The target is a competence protein from Streptococcaceae.

Target sequence: MLHDEKQDLHFWFQDIDELGKQYRQRGLYLFAGPVGSGKTTLMHELAKSLFKGQQVMSIEDPVEIKQDDMLQLQLNEAIGLTYENLIKLSLRHRPDLLIIGEIRDSETARAVIRASLTGATVFSTIHAKSIRGVYERLLELGVSEEELAVVLQGVCYQRLIGGGGIVDFASKDYQDHQPTSWNEQIDQLLKDGHITSLQAETEKIIYS

Starting binder sequence: LSERQPRFMVGVAADAYQFVRDYARGEAREEAARTGGTDADIERAVEAAAQTFDDEQGKLMLDEVHRRLLILVNQ

In silico complex, binder last:
């Protein structure tokens, strides 16, 4: 029996309704951050909020947490149920949202891009250290800039800091994204006494 | 939930069942051909694989669909 997890993630400066305003167009939205950042939880909470009453499918490896408002499909490579095959199967049923658990390799990245090109809205997760890092990772996985320009509608980056979530978002210019909002949030946490000066220094994002 | 969710789930489940069944048949076809089977040997292997799937993995998939439908009804 799947563990039923409900809203247990606290965000310092965002709420679901405000974040949801960033997700108005169809396309690919990525949720990025380190392991344990809460990115999967945020992705599911946004899916619930934005697609209430609509047909939502997910493809996961494995399904860790039951989500009663979507159809969750689990990988089983021993019988041919790969990301690529499950994505193809899912698209035949025209879901309003397709959630793909994680982009870990070029095959999955290609399948996600292909799904997004059909006009479906796609949510997925990816490990990266920043929004710029997400863009670079996709190029390394073989996705072209031209393809990303057509399908990628947003990247959400988060970490769990001081017991709560910190979120940054970009809808364009991912290669040149400035961490202004991120660093301002870190400064506010320090000012409010929720983190130490050392934590603030560590968690700020600085590009050189 | 709307009545679309049960129909949507059943449709996906039927499609997945057929997909995995055809995968098992394909695996059997390749194995029989690799070991030098005649066309008759290949056809027998494919039919046996489909039957084995229906009796084993297919049953597990249908039980899982049934269990999920019960979860939806009881939510």
């Amino acid at each position: 029996m799947l563990h039923d997890e409900k809203q247990d993630l606290h965000f310092w400066f965002q709420d679901i309704d405000e974040l949801g305003k960033q997700y108005r167009q169809r396309g690919l939205y990525l949720f990025a951050g380190p392991v344990g950042s809460g990115k999967t939880t945020l992705m599911h909470e946004l899916a619930k909020s934005l697609f209430k009453g609509q047909q939502v499918m997910s493809i996961e490896d494995p399904v860790e947490i039951k989500q009663d408002d979507m159809l969750q499909l689990q990988l089983n490579e021993a019988i041919g149920l790969t990301y690529e095959n499950l994505i193809k199967l899912s698209l035949r049923h025209r879901p309003d949202l397709l959630i793909i658990g994680e982009i870990r390799d070029s095959e999955t990245a290609r399948a996600v891009i292909r799904a997004s090109l059909t006009g479906a809205t796609v949510f997925s997760t990816i490990h990266a250290k920043s929004i710029r890092g997400v863009y670079e990772r996709l190029l390394e996985l073989g996705v072209s800039e031209e393809e990303l320009a057509v399908v990628l509608q947003g990247v959400c980056y988060q970490r769990l800091i001081g017991g709560g979530g910190i979120v940054d978002f970009a809808s364009k210019d991912y290669q040149d994204h400035q961490p202004t909002s991120w660093n301002e949030q870190i400064d506010q946490l320090l000012k409010d006494g929720h983190i130490t000066s050392l934590q603030a220094e560590t968690e700020k994002i600085i590009y050189s | 939930l709307s009545e679309r969710q049960p129909r949507f789930m059943v449709g996906v489940a039927a499609d997945a069942y057929q997909f995995v069944r055809d995968y098992a048949r394909g695996e059997a076809r390749e194995e029989a051909a690799r070991t030098g089977g005649t066309d008759a040997d290949i056809e027998r292997a494919v039919e046996a694989a489909a039957q084995t799937f229906d009796d084993e993995q297919g049953k597990l998939m249908l039980d899982e669909v049934h269990r999920r439908l019960l979860i939806l009804v009881n939510q």

All structures and effects on binding described here are computed predictions, not laboratory measurements.

The first variant makes two edits to the binder, F19Y and R68Q. F19, in helix 1, rests against target G80, L81 and N85, while R68, in helix 3, hydrogen-bonds to the backbone of target Q72. The result is a predicted loss, and the starting design is kept. The variant cannot be placed reliably on the target. The added hydroxyl may fit poorly, or the shorter glutamine may miss the backbone, but the two effects cannot be separated.

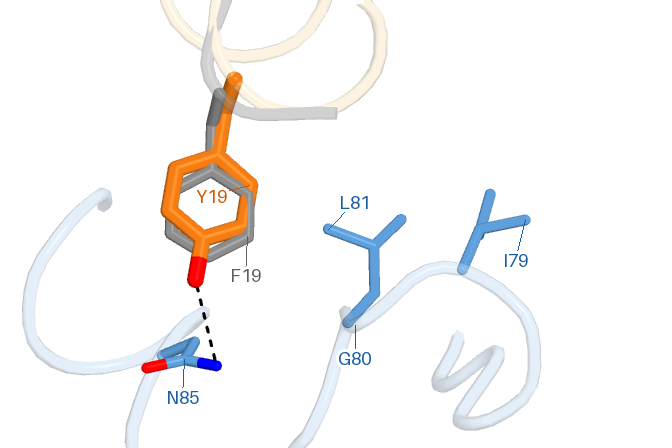
F19Y near target I79, G80, L81 and N85, with the old side chain in gray, the new one in orange and target residues in blue. Dashes in these pictures mark polar contacts in a single prediction; the text follows the consensus of the predictions, so the two can differ.

The next variant carries I71V and Q75R, near the binder's C-terminus, where I71 grazes target K66 and Q75 grazes target D68. The pair is predicted to be neutral and is not kept. Neither new residue holds a lasting contact, which suggests that the original ones contribute little.

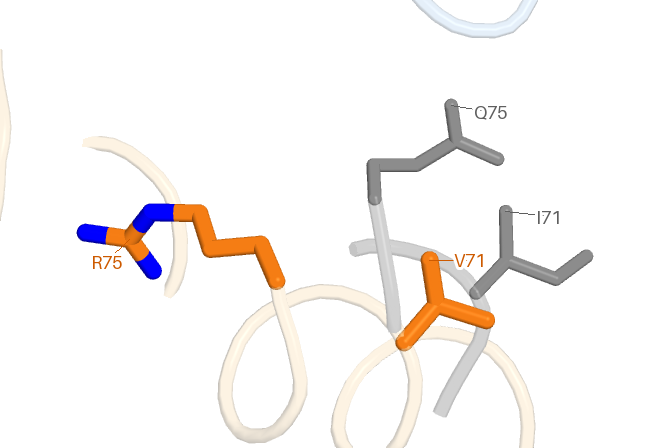
I71V and Q75R, with the old binder overlaid on the new pose and no target residue near enough to draw.

V12T and L72I come together. Binder V12 sits against target M57, L71 and H93, whereas binder L72 has no regular partner. This variant is predicted to be strongly deleterious, and no dependable binding position emerges. Threonine is about the size of valine but brings a hydroxyl into largely nonpolar surroundings, a plausible cause, although L72I may contribute.

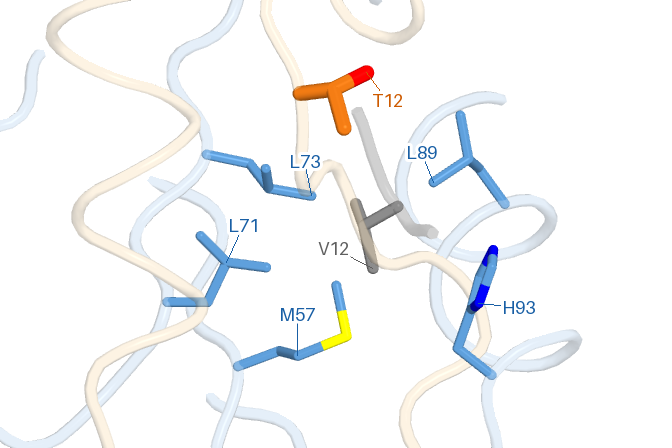
V12T, overlaid on the earlier design's pose, with target M57, L71, L73, L89 and H93.

G11D and Y23F both alter helix 1, where G11 brushes target H93 and Y23 lies against target I79 and G80. The modelled interaction gets stronger, and this variant becomes the best design so far. D11 and F23 keep the same partners. Elsewhere, binder D15 now packs against target H93, and binder R4 stops packing against target Q55 but keeps its hydrogen bond. A ring without a hydroxyl may suit the nonpolar I79, and replacing glycine may steady the helix; either could explain the gain.

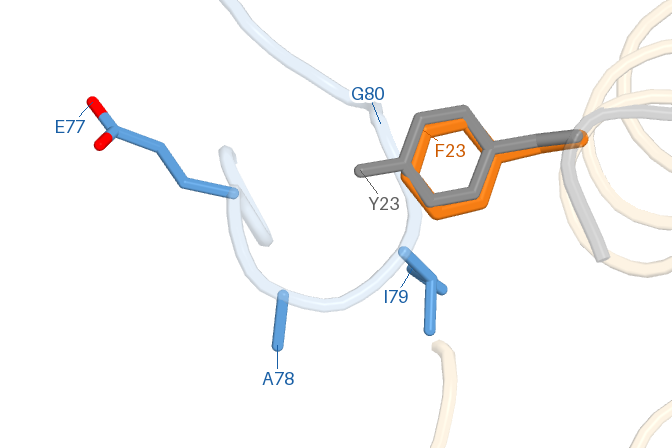
Y23F beside target E77, A78, I79 and G80.

On that background, a variant combines F8M, M9F, V12I and L70M. Binder F8 touches target Q55, M57, L71 and H93, and binder V12 shares the last three. Binder M9 also leans on target L71, while binder L70 has no stable contact. The outcome is a large predicted loss, with no reliable placement of the binder. Reshaping three neighboring side chains at once probably spoils their fit around target L71, though no single edit can be blamed.

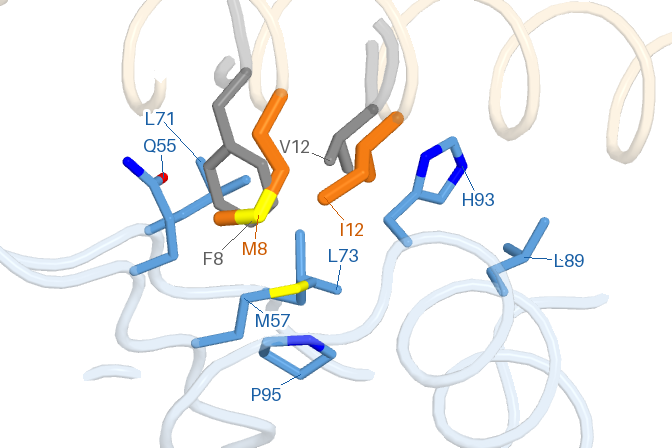
F8M and V12I among target Q55, M57, L71, L73, L89, H93 and P95.

Another variant brings R4Q, D15E, V20Y and V73T. Binder R4 hydrogen-bonds to target Q55. Binder D15 forms a salt bridge with target R92, hydrogen-bonds to H93 and lies against L89 and H93. Binder V20 meets target I79 and L81, and V73 has no steady partner. The set is predicted to be harmful. Q4 only skims Q55, E15 preserves the aspartate's interactions, and Y20 leaves I79 to reach target L81, L86 and the backbone of Q74. The binder shifts, perhaps to accommodate the bulky tyrosine, and its F19 moves off target G80 toward L86 and L89. New contacts evidently need not mean a better fit.

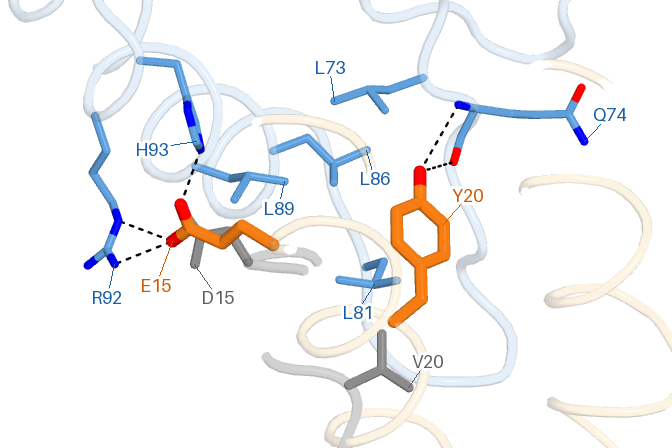
D15E and V20Y with target L73, Q74, L81, L86, L89, R92 and H93.

V20Y appears again, now with R4L, F8L and L72T. The old R4 bonds to target Q55, F8 covers the patch around target M57, V20 touches target I79 and L81, and L72 makes no lasting contact. The modelled interaction gets much weaker, and the binder's position becomes uncertain. Leucine can supply neither arginine's side-chain hydrogen bond nor phenylalanine's flat face, and either deficit could compound crowding at position 20.

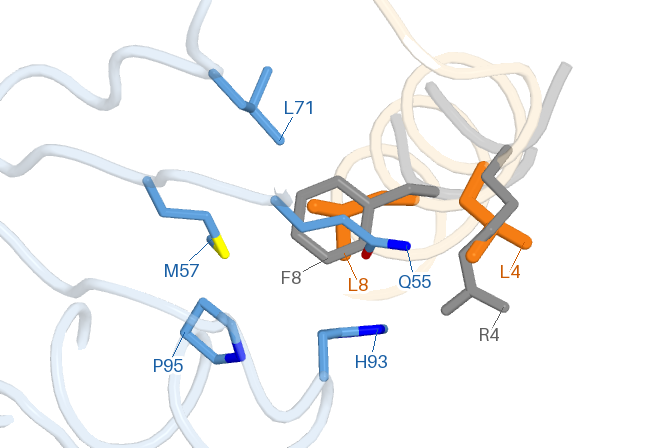
F8L and R4L near target Q55, M57, L71, H93 and P95.

R4K and D15Y change two polar contacts: R4 with target Q55, and D15 with target R92 and H93, beside L89. A large predicted loss follows. K4 scarcely reaches Q55. Y15 lies against L89, R92 and H93 and hydrogen-bonds to R92, but the salt bridge and the hydrogen bond to H93 are gone, and binder M9 loses target L71. Removing the negative charge beside R92 is a likely cost, although R4K may share responsibility.

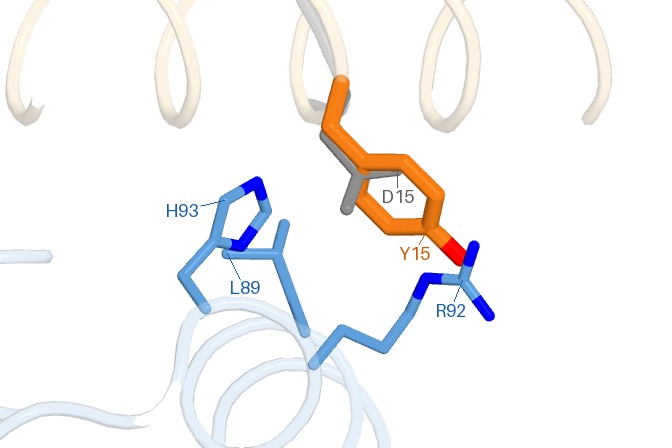
D15Y facing target L89, R92 and H93.

The next variant joins F8W to three edits in helix 2: E56T, Q57N and K59P. Of the old residues, only F8 consistently touches the target, at Q55, M57, L71 and H93. The combination is predicted to be beneficial, and all four edits are carried forward. W8 packs against Q55, M57 and L71, while binder L70 gains target L73 and binder N74 gains target I79. The larger ring may help, or the proline may reshape the end of helix 2 and reposition the chain beyond it.

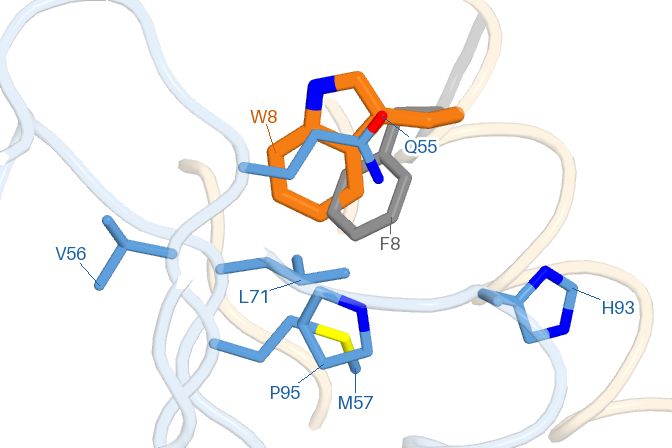
F8W with target Q55, V56, M57, L71, H93 and P95.

E30A and A40E remove a negative charge from helix 1 and add one to helix 2, at positions with no regular target contact. They are predicted to be harmless but bring no gain, so neither is retained. The new residues also stay clear of the target, which probably explains the result.

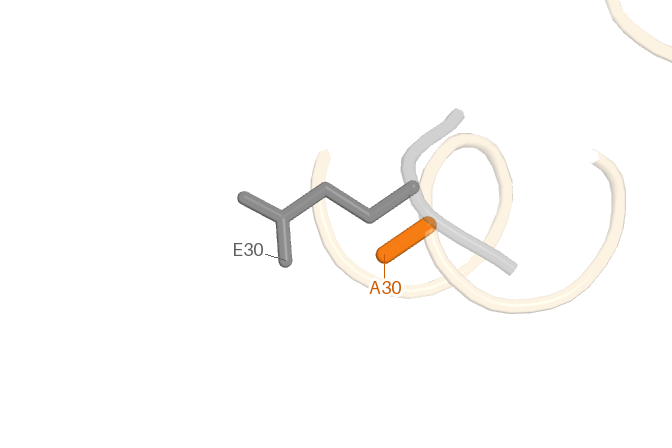
E30A, with no target residue close enough to show.

W8L, D11T, V20L and L70Y are tried together. W8 lies on target Q55, M57 and L71, D11 grazes target H93, and V20 meets target I79 and L81. Binder L70 touches target L73 and forms backbone-to-backbone hydrogen bonds with Q72 and Q74. The variant is predicted to be very harmful and has no trustworthy binding arrangement. Losing the aromatic ring at position 8 is again a suspect, but the larger side chains at 20 and 70 could also interfere.

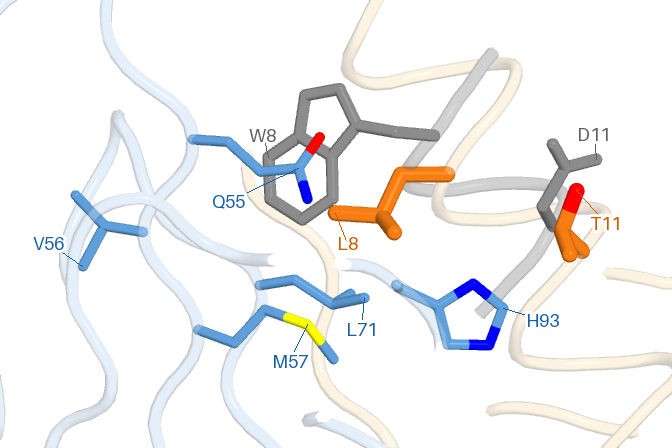
W8L and D11T beside target Q55, V56, M57, L71 and H93.

R29Q, in helix 1, is paired with L62P, in the loop between helices 2 and 3. Neither old residue has a stable contact with the target. The result is a large predicted gain, making this the best design so far. P62 rests on target D68, and the binder settles differently. Its Q5 now packs against target Q54 and hydrogen-bonds to that residue's backbone, its W8 trades target L71 for V56, and its L70 and N74 stop packing against target L73 and I79. Proline restricts the backbone and may hold the loop in a favorable shape, though its effect is not isolated from R29Q.

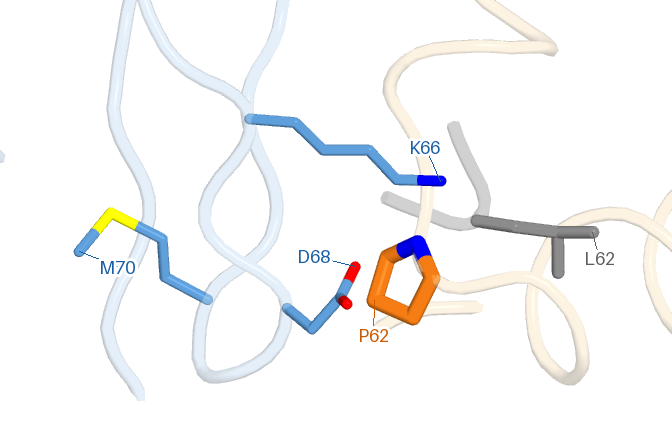
L62P near target K66, D68 and M70, with the old binder overlaid on the new pose.

From this design, D11H and A49M alter residues that lightly touch target H93 and I79, respectively. The modelled interaction is essentially unchanged, and the edits are dropped. H11 still only brushes H93, while M49 packs against I79. That contact may add little because binder V20 and F23 already cover I79.

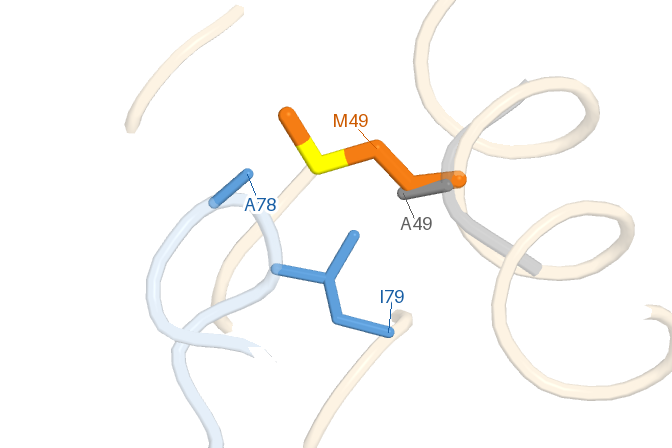
A49M next to target A78 and I79.

W8F and F19H exchange two rings in helix 1. W8 touches target Q55, V56, M57 and P95 and hydrogen-bonds to the backbone of H93; F19 lies on target G80, L81, N85 and L89. The variant is predicted to be neutral and is not adopted. F8 contacts Q55, M57, H93 and P95, while H19 keeps N85 and L89 and hydrogen-bonds to the backbone of G80. Binder A13 and P62 also pick up target L71 and M70, respectively, so the new contacts may offset those given up.

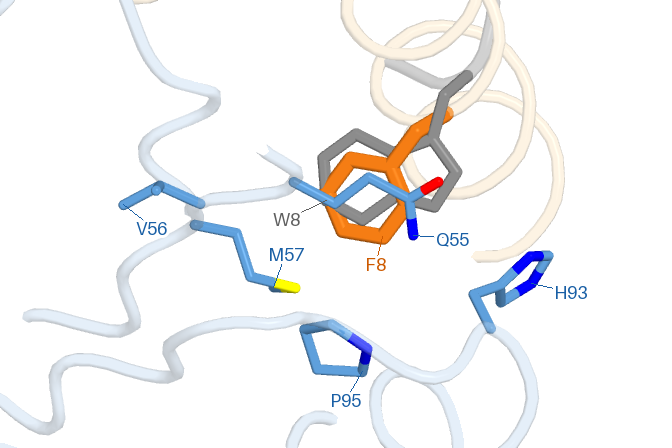
W8F among target Q55, V56, M57, H93 and P95.

Q5H and V20I follow. Binder Q5 sits against target G53 and Q54, bonding to the backbone of Q54, and V20 touches target I79 and L81. There is no clear predicted gain or loss, so the best design so far stands. H5 bonds to the backbone of G53 instead and extends its packing to target Q55, while I20 keeps valine's partners. Both replacements seem to preserve the relevant chemistry.

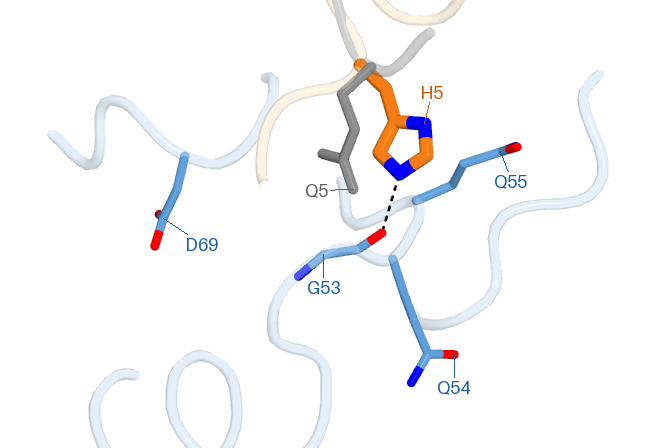
Q5H with target G53, Q54, Q55 and D69.

W8F is next combined with D63E. W8 occupies the patch from target Q55 and M57 to P95, and D63, in helix 3, forms a salt bridge with target K66. The pair is predicted to be neutral and is left behind. F8 again lies on Q55, M57, H93 and P95, but E63 holds no steady contact. Binder R4 gains a hydrogen bond to Q55, and binder P62 reaches target M70. The salt bridge thus appears dispensable, or at least replaceable.

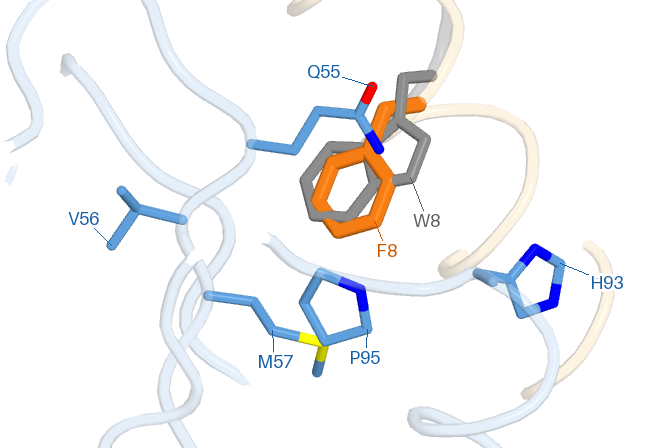
W8F against target Q55, V56, M57, H93 and P95.

Another variant carries Q5S, W8N, A16M and A49L. Q5 engages target G53 and Q54, and W8 spans target Q55, V56, M57 and P95. A16 grazes target L73 and L89, as A49 does target I79. Together the edits are predicted to be deleterious. M16 and L49 now pack against the residues the alanines grazed, but S5 loses its contacts and N8 offers only a hydrogen bond to Q55. Binder D15 and N57 also stop packing against target H93 and Q74. The added nonpolar contacts apparently cannot make up for these losses.

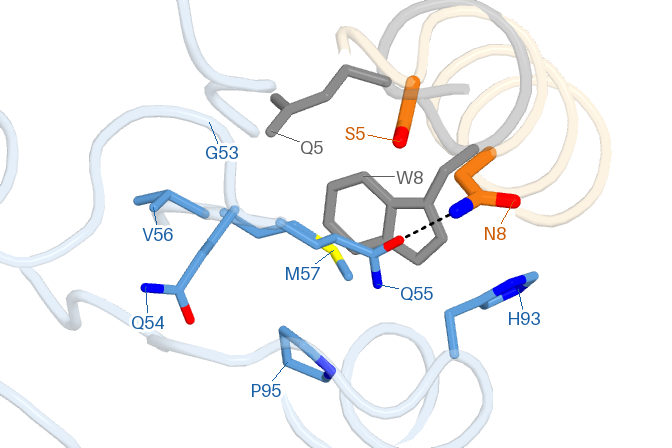
W8N and Q5S near target G53, Q54, Q55, V56, M57, H93 and P95.

The best design overall is therefore the variant that adds R29Q and L62P to the earlier G11D, Y23F, F8W, E56T, Q57N and K59P. It shows a large predicted gain over the start, and its interface is modelled with confidence.

Final binder sequence: LSERQPRWMVDVAADAYQFVRDFARGEAQEEAARTGGTDADIERAVEAAAQTFDDTNGPLMPDEVHRRLLILVNQ

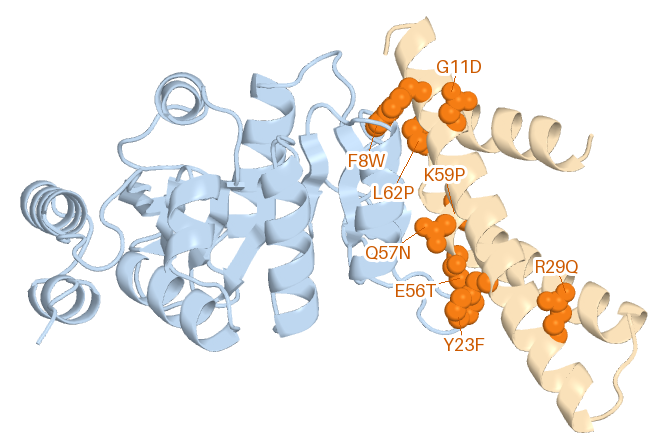
The whole final complex, with the target in pale blue, the binder in pale orange and side chains that differ from the start as orange spheres.

The predictions favor a binder whose helix 1 presents a mostly nonpolar face to this target. At position 8 they favor an aromatic ring over target Q55, M57 and P95: tryptophan and phenylalanine fare similarly, whereas methionine, leucine and asparagine appear only in predicted losses, always alongside other edits. Nearby, binder M9 and V12 cover target L71, with V12 also meeting M57 and H93. Farther along, binder F19, V20 and F23 cover target I79 to L81, assisted by T52 and F53 from helix 2. Histidine at 19 and isoleucine at 20 appear tolerated.

Among polar contacts, the predictions favor an acidic residue at binder position 15, facing target R92 and H93, and a side chain at 5 that can hydrogen-bond to the target backbone at G53 or Q54. Binder residues 57 to 63 form a second contact region against target V63, K66, D68 and Q74, and both prolines there arrive with predicted gains, suggesting that backbone shape matters. The edits to avoid, judged from combinations, are those that remove the ring at 8 or the charge at 15, make position 12 polar or larger, or put a bulky tyrosine at 20.